# Fitting a minibinder to a Paenibacillus protein surface

The target is a dinitrogenase iron-molybdenum cofactor biosynthesis domain-containing protein from Paenibacillus, possibly just one domain of it: MSWRIAVGSADGYAINEHFGRCGRFLIYEIEQDGTYSQIENRSCEWRRGQDGHDVNHLQTAATVLADCAFVLVGQIGPGARAVLYDNGIQAMAVQSPIELALARLALFLISGRESILH

The starting design is an 88-residue minibinder: MEELIRFVESLSQKERREFKRAIGKLDEKELEVSDEEFKKLVKRAASSVSSKAATFAKLVAEYHKESGPRAPDFALFLLDLYAESEEQ

This is the structural model for those sequences.
């Protein structure tokens, strides 16, 4: 079993994009042994001034990310969180280096059968 | 899960570090108690660091009910991650 993590990053090093303006998500896969790698970049277009940012646009984004267990972005609004949650995707609003966040998330995910409190 | 994440996101960096220290002191045996006893343990451990300790204990206990004895592990993961994140 592996987990897919979508990351909103402008520079490829830090989690810092706003979900609703992130046109390209970095997709990582965390393996059961705790190793992880970037497996693809996934486009998500947010058209400004055309159709607004309604629930249908958010549903499209949730479909693009449907295989992801988590979405890590720098900022995300409550409406978008709700749409992601309804589609089984856990959003986290965190500004952190990508590698730090993924390393910690991987440790939690692989130790889900064992306590991580030492 | 969502409510605990949102709560940790709302904490100051000082509060996040203090809650992390408080939860990290819980012994493994203390994590294998009833939901109500667990809530009391978390509340006691956290009460010296913030007036938000009761809310924290409630949310961790609710996640414990959902996920079992791994709720402190998830809370610790969140606190660890966010305590080292950049402030906005």
């Amino acid at each position: 079993m592996s987990w897919r993590i979508a990351v909103g990053s402008a520079d490829g090093y830090a989690i810092n994009e706003h979900f609703g303006r992130c046109g390209r998500f970095l997709i990582y896969e965390i393996e059961q042994d705790g190793t992880y790698s970037q497996i693809e970049n996934r486009s998500c277009e947010w058209r400004r001034g055309q159709d607004g940012h309604d629930v249908n646009h958010l549903q499209t984004a949730a479909t693009v990310l449907a295989d992801c267990a988590f979405v890590l972005v720098g900022q995300i609004g409550p409406g978008a969180r709700a749409v992601l949650y309804d589609n089984g995707i856990q959003a986290m609003a965190v500004q952190s280096p990508i590698e730090l966040a993924l390393a910690r998330l991987a440790l939690f995910l692989i130790s889900g059968r064992e306590s991580i409190l030492h | 899960m969502e409510e605990l994440i949102r709560f940790v996101e709302s904490l100051s960096q000082k509060e996040r570090r203090e809650f992390k220290r408080a939860i990290g002191k819980l012994d493994e045996k203390e994590l294998e108690v009833s939901d109500e006893e667990f809530k009391k343990l978390v509340k006691r451990a956290a009460s010296s660091v913030s007036s938000k300790a009761a809310t924290f204990a409630k949310l961790v206990a609710e996640y414990h009910k959902e996920s079992g004895p791994r709720a402190p592990d998830f809370a610790l993961f969140l606190l660890d991650l966010y305590a080292e994140s950049e402030e906005q």

The target site centres on a strand running from Q90 to V94. Helices flank it, one carrying R81 and Y85, another R104, L105 and F108. The binder meets this surface with helix 1, helix 5 and its tail. Every structure and every change in binding described here is computed, and none is confirmed by measurement.

## Around target R81 and S111

Does the variant with R6Q and D73K bind the target more tightly than the starting design?

Result: Yes, it is predicted to bind more tightly. In binder helix 1, Q6 still rests against target R81 but no longer crowds it with a second positive charge. In helix 5, D73 only grazed target F108, whereas the longer K73 hydrogen-bonds to the backbone of target S111. Either edit could explain the gain, and both carry forward.

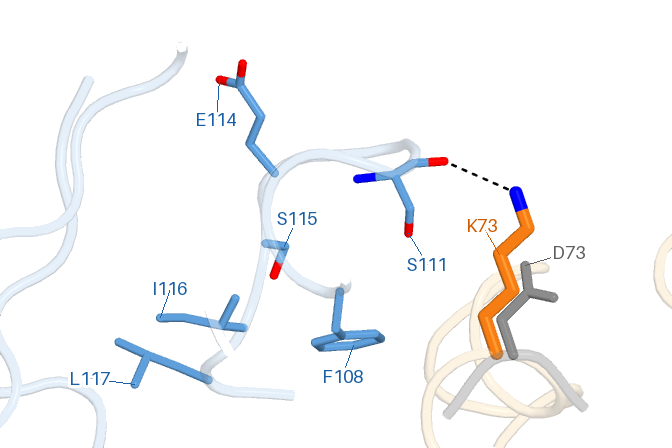
D73K near target F108 and S111, with the old side chain gray, the new one orange and target residues blue. These views use one predicted model apiece and draw its polar contacts as dashes; the text goes by what most predictions agree on, which may be fewer bonds.

## The target strand and its neighbours

Would you rate Q6R with Y82K as positive, negative or null for affinity?

Result: Strongly negative, the prediction says. Binder Y82, in helix 5, lies across target M92, A93 and V94 and hydrogen-bonds to the A93 backbone. The variant finds no reliable placement. Since the starting design docks with R6, trading the ring for a charged lysine is the likelier cause. Neither edit stays.

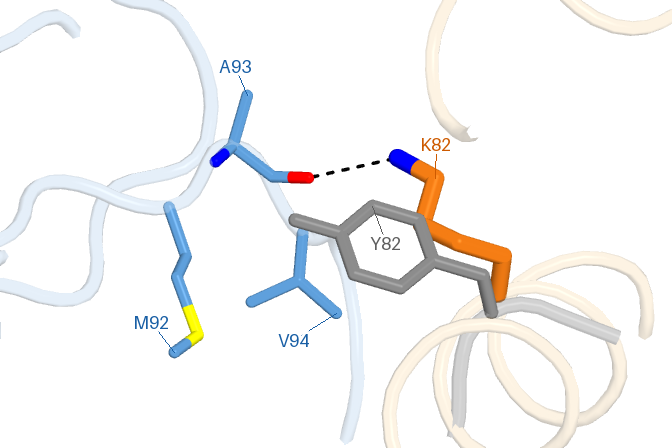
Y82K beside target M92, A93 and V94.

Weaker or stronger: the binder with Y63N, Y82V and Q88I?

Result: Much weaker, as modelled. Binder Y63, in helix 4, has no lasting target contact, and the tail's Q88 only brushes target Q95. Suspicion therefore falls on V82, probably too short to cover the strand as tyrosine does. No dependable complex emerges, and all three edits are dropped.

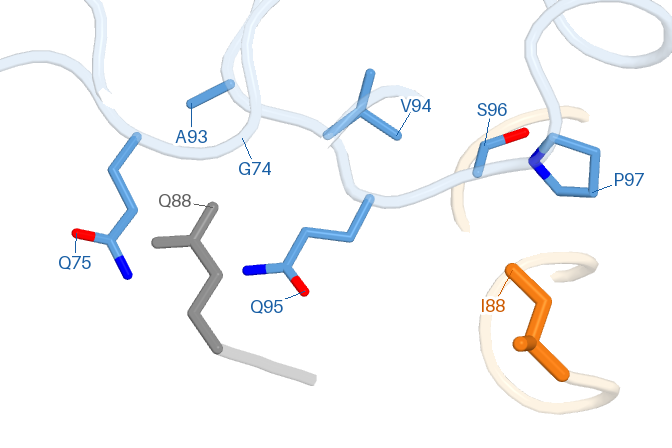
Q88I near target Q95, with the variant laid onto the earlier design's pose.

If we swap in E9K, Y82M and S85F, does the binder hold on any differently?

Result: Yes, it is predicted to lose much of its hold. Binder E9, in helix 1, forms a salt bridge with target R81 and a hydrogen bond to the target A93 backbone; lysine would likely repel that arginine. The binder's Y82 ring also goes, and its tail gains bulk near target V94 and Q95. With the docking uncertain, blame cannot be divided, and the variant is discarded.

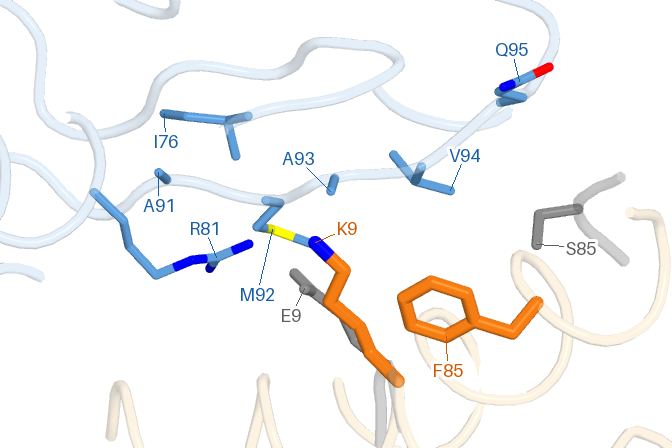
E9K and S85F near target R81, A93 and Q95, with the variant laid onto the earlier design's pose.

Do M1A and L81W impair binding?

Result: Yes, severely, according to the prediction. Binder M1 touches target F70 and Q90, while helix 5 sets L81 against target V94 and A101. Alanine shortens the first side chain, and tryptophan may overfill the space for the second. No convincing arrangement appears, so both are set aside.

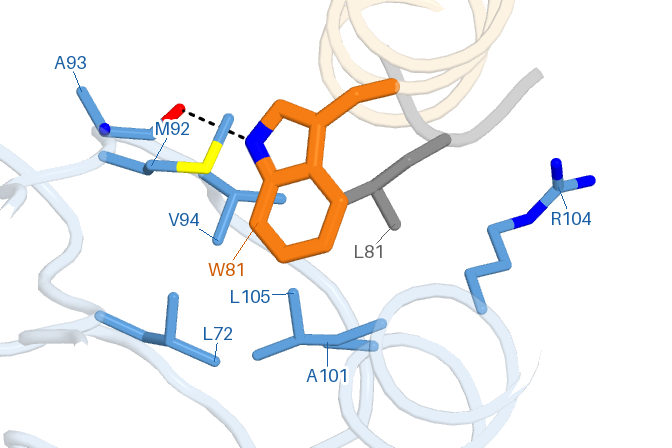
L81W among target V94, A101, R104 and L105.

## The target's Y85 edge and the binder's body

Briefly, what do E2R and S10K do to binding?

Result: They improve predicted binding. Binder R2 lies against target R81 and Y85, as E2 did, but gives up the salt bridge to R81. Position 10, also in helix 1, has no stable target contact either way. The contacts do not explain the gain, though they suggest this salt bridge is dispensable. Both edits join the best design so far.

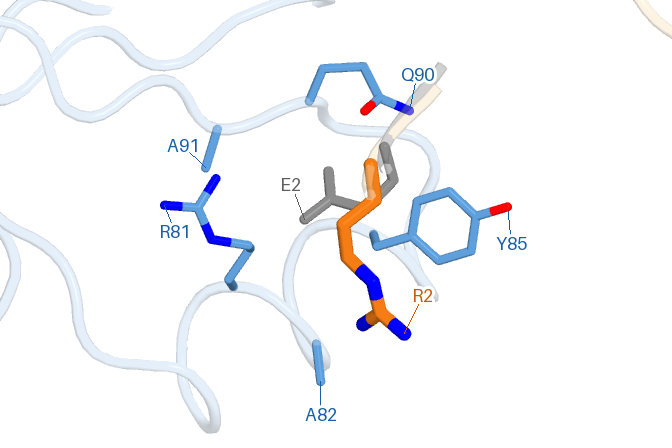
E2R beside target R81 and Y85.

Does the variant with F56L, H64Y and P72I bind more tightly than the best design so far?

Result: Yes, tighter binding is predicted. None of these positions keeps steady contact with the target, before or after. Nearby, binder R70 gains a hydrogen bond to target S111, while binder K73 leaves target F108. Removing a proline might steady helix 5, or the two helix 4 edits might adjust the fold. All three carry forward.

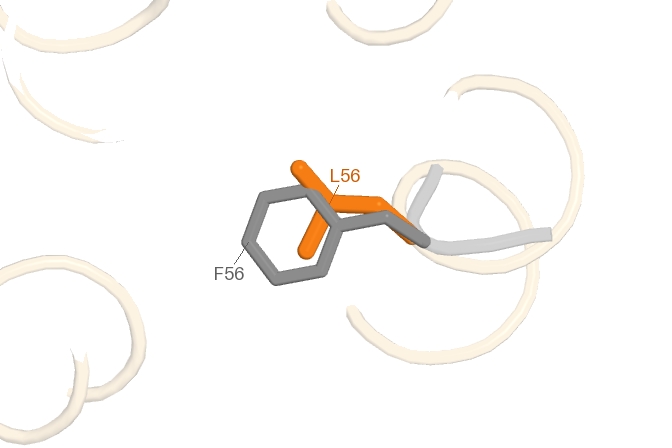
F56L, with no target residue close enough to be drawn.

## The binder's helix 1 and helix 5 faces

Are E9A and K73N positive, negative or null for affinity?

Result: Very negative, by the computation. Alanine cannot supply binder E9's salt bridge to target R81, and asparagine has less reach than K73, which rests on target S111. Either loss could be why the variant has no well-defined docking. It is not kept.

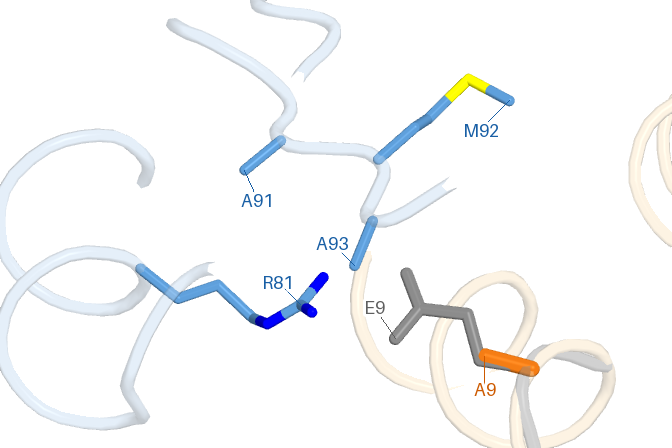
E9A near target R81 and A93, with the variant laid onto the earlier design's pose.

Weaker or stronger: the binder with F77L and S85T?

Result: Far weaker, in the model. Binder F77 spans target M92, R104, L105 and F108. The smaller leucine keeps the helical contacts but misses M92, as does binder L78 now. In the tail, T85 sits closer to target V94, Q95 and S96, yet binder E86 loses its backbone hydrogen bond with Q95. Poorer hydrophobic filling or a disturbed tail could be responsible. Both edits are dropped.

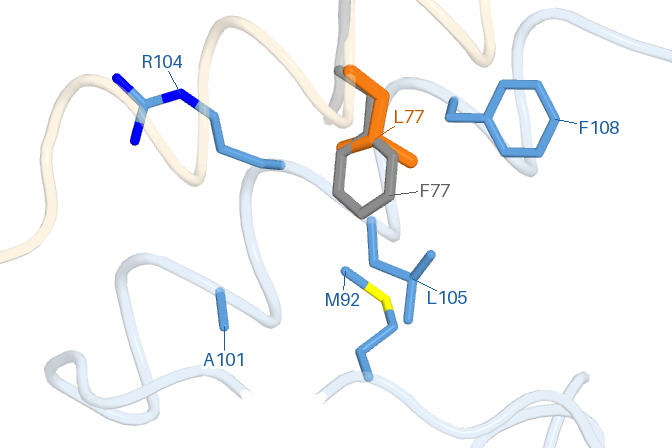
F77L among target M92, R104, L105 and F108.

With M1Q and E9L swapped in, does the binder's hold change?

Result: Yes, its predicted hold falls sharply. Glutamine makes the binder's contact with target Q90 more polar. Leucine at binder position 9 offers bulk but no charge for target R81, plausibly the greater loss. The model cannot settle on a complex, and neither edit stays.

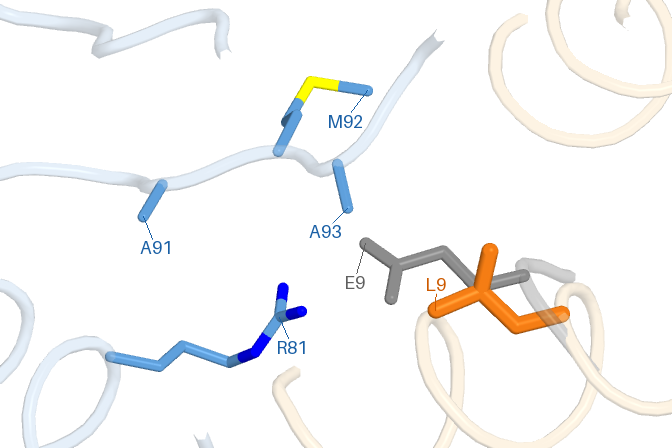
E9L beside target R81 and A93.

Do I5V and E84W impair binding?

Result: Yes, a large impairment is predicted. Binder V5 retains isoleucine's contact with target M92 and adds target Q90. At the end of helix 5, W84 lies against target S96, P97 and L100, but E84's salt bridge with target R104 is gone, as is the tail's backbone bond to target Q95. The new packing apparently cannot repay those losses, and the variant is discarded.

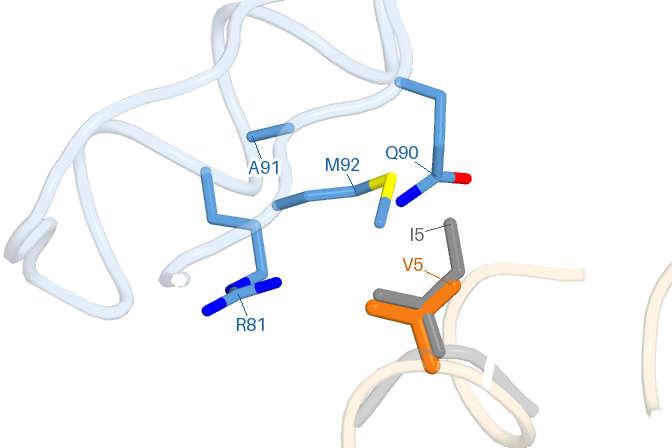
I5V near target Q90 and M92.

Briefly: E9Y, K73Y and D80E, and binding?

Result: They greatly impair modelled binding. The tyrosines replace charged binder residues facing target R81 and S111. D80E keeps the charge that pairs with target R104 but lengthens the side chain, which may misplace it. No trustworthy structure separates these effects, and none of the edits is kept.

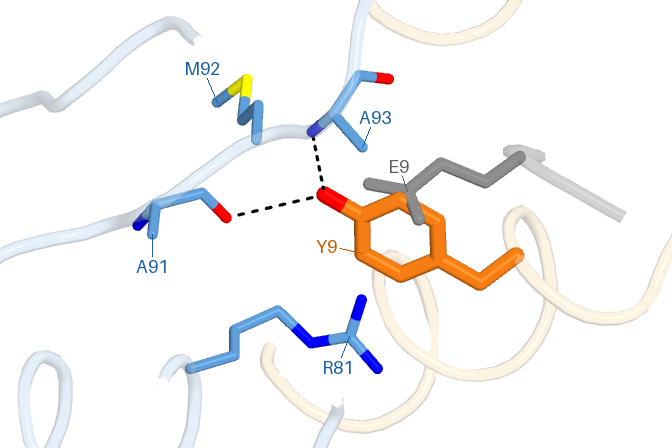
E9Y beside target R81 and A93.

## Between target F108 and V94

Does the variant with K73L and F74P bind more tightly than the best design so far?

Result: No, predicted binding is far weaker. Binder L73 leaves target S111 and only skims target L117. P74 touches target F108, as phenylalanine did, and also S111, but the whole binder shifts, costing helix 1 contacts with target R81 and A93. Proline may distort helix 5. Both edits are dropped.

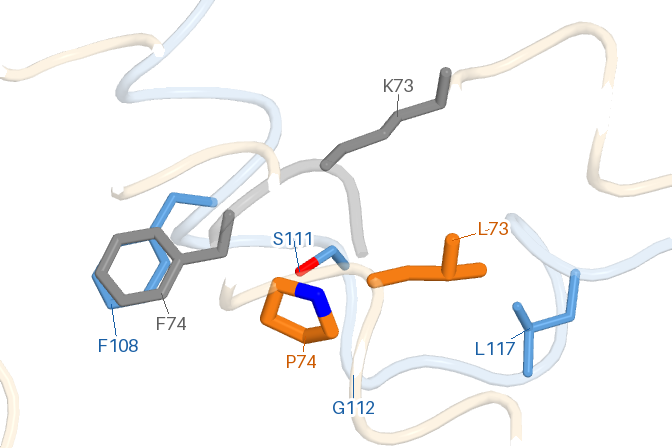
F74P and K73L near target F108, S111 and L117, with the old binder laid onto the new pose.

How would you rate K73Y with Y82F: positive, negative or null?

Result: Strongly negative for predicted affinity. Binder F82 keeps the ring but lacks the hydroxyl that presumably bonds to the target A93 backbone. That small difference may matter, though the bulky Y73 facing target S111 could also explain the uncertain docking. Neither edit stays.

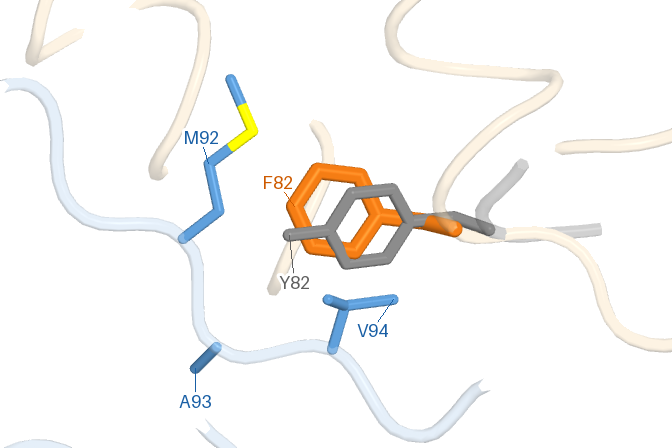
Y82F beside target M92, A93 and V94.

Weaker or stronger: the binder with R70E, L81Y and E86D?

Result: Much weaker, as computed. Binder R70 lies against target F108 and G112 and hydrogen-bonds to the F108 backbone and S111; glutamate is shorter and a poor donor. Binder Y81 may crowd leucine's niche among target V94, L100, A101 and R104. E86D shortens a tail residue that bonds through its backbone. No credible complex forms, and the variant is set aside.

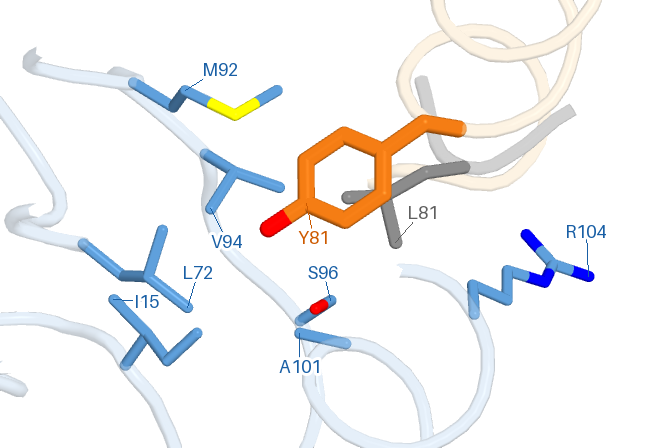
L81Y among target V94, A101 and R104.

If we swap in F74H and D80L, does the binder hold on differently?

Result: Yes, it is expected to hold far less well. Histidine puts a more polar ring where binder F74 meets target F108, and leucine removes binder D80's salt bridge with target R104. Either could account for the unresolved docking. Both are discarded.

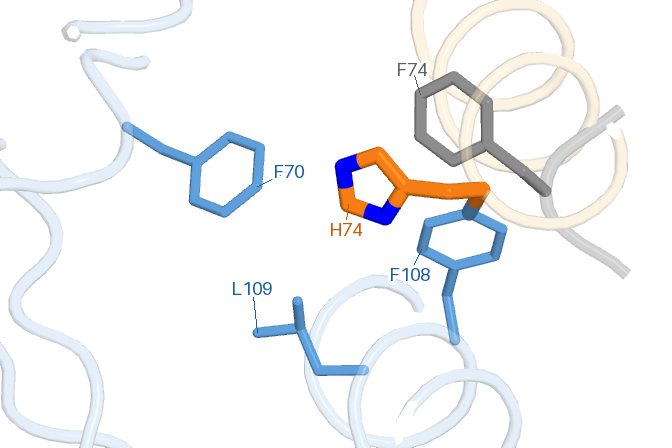
F74H near target F70, F108 and L109.

Do I5L, D80E and Y82W impair binding?

Result: Yes, the predicted loss is large. Each edit keeps its broad chemical class but changes shape, against target M92, R104 and the strand respectively. The variant has no reliable placement, suggesting that at least one position needs a precise fit. None is kept.

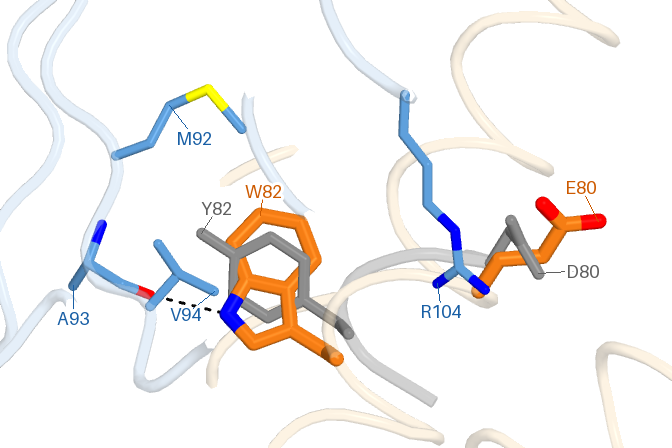
Y82W and D80E near target M92, A93, V94 and R104.

## What this target wants

The best design overall carries E2R, R6Q, S10K, F56L, H64Y, P72I and D73K. It is predicted to bind far better than the start, with a confidently modelled interface.

Its sequence: MRELIQFVEKLSQKERREFKRAIGKLDEKELEVSDEEFKKLVKRAASSVSSKAATLAKLVAEYYKESGPRAIKFALFLLDLYAESEEQ

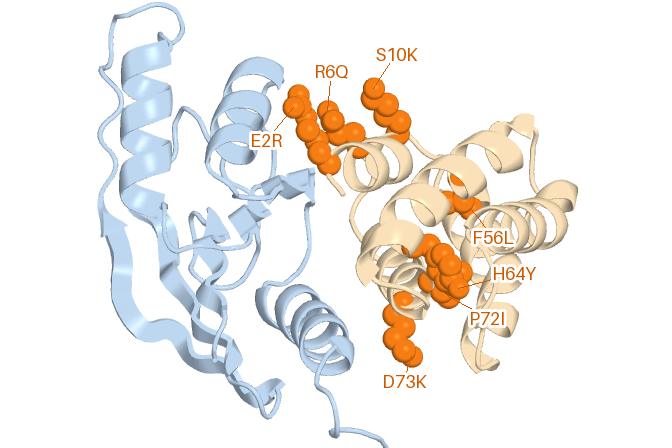
The final complex, with the target pale blue, the binder pale orange and side chains that differ from the start as orange spheres.

Because edits always come in groups, each position's preference is an inference. The predictions favor a hydrophobic centre on the binder: F77 bridging target M92 and the F108 helix, F74 on target F108, I5 and L78 on target M92, and a leucine-sized residue at 81. Binder Y82 offers the target strand both a ring and a hydrogen bond, and every variant replacing it fares far worse.

Around that centre, they favor acidic binder residues facing the target's arginines, E9 for R81 and D80 and E84 for R104, with neutral Q6 nearby. Long, basic R70 and K73 suit the region around target S111, and the tail keeps E86's backbone paired with target Q95.

The changes to avoid, on these predictions, are removing those acids, shrinking F77, enlarging L81, replacing Y82 and putting proline inside helix 5. The modelled gains come from the rim of the interface and beyond, with its centre left intact.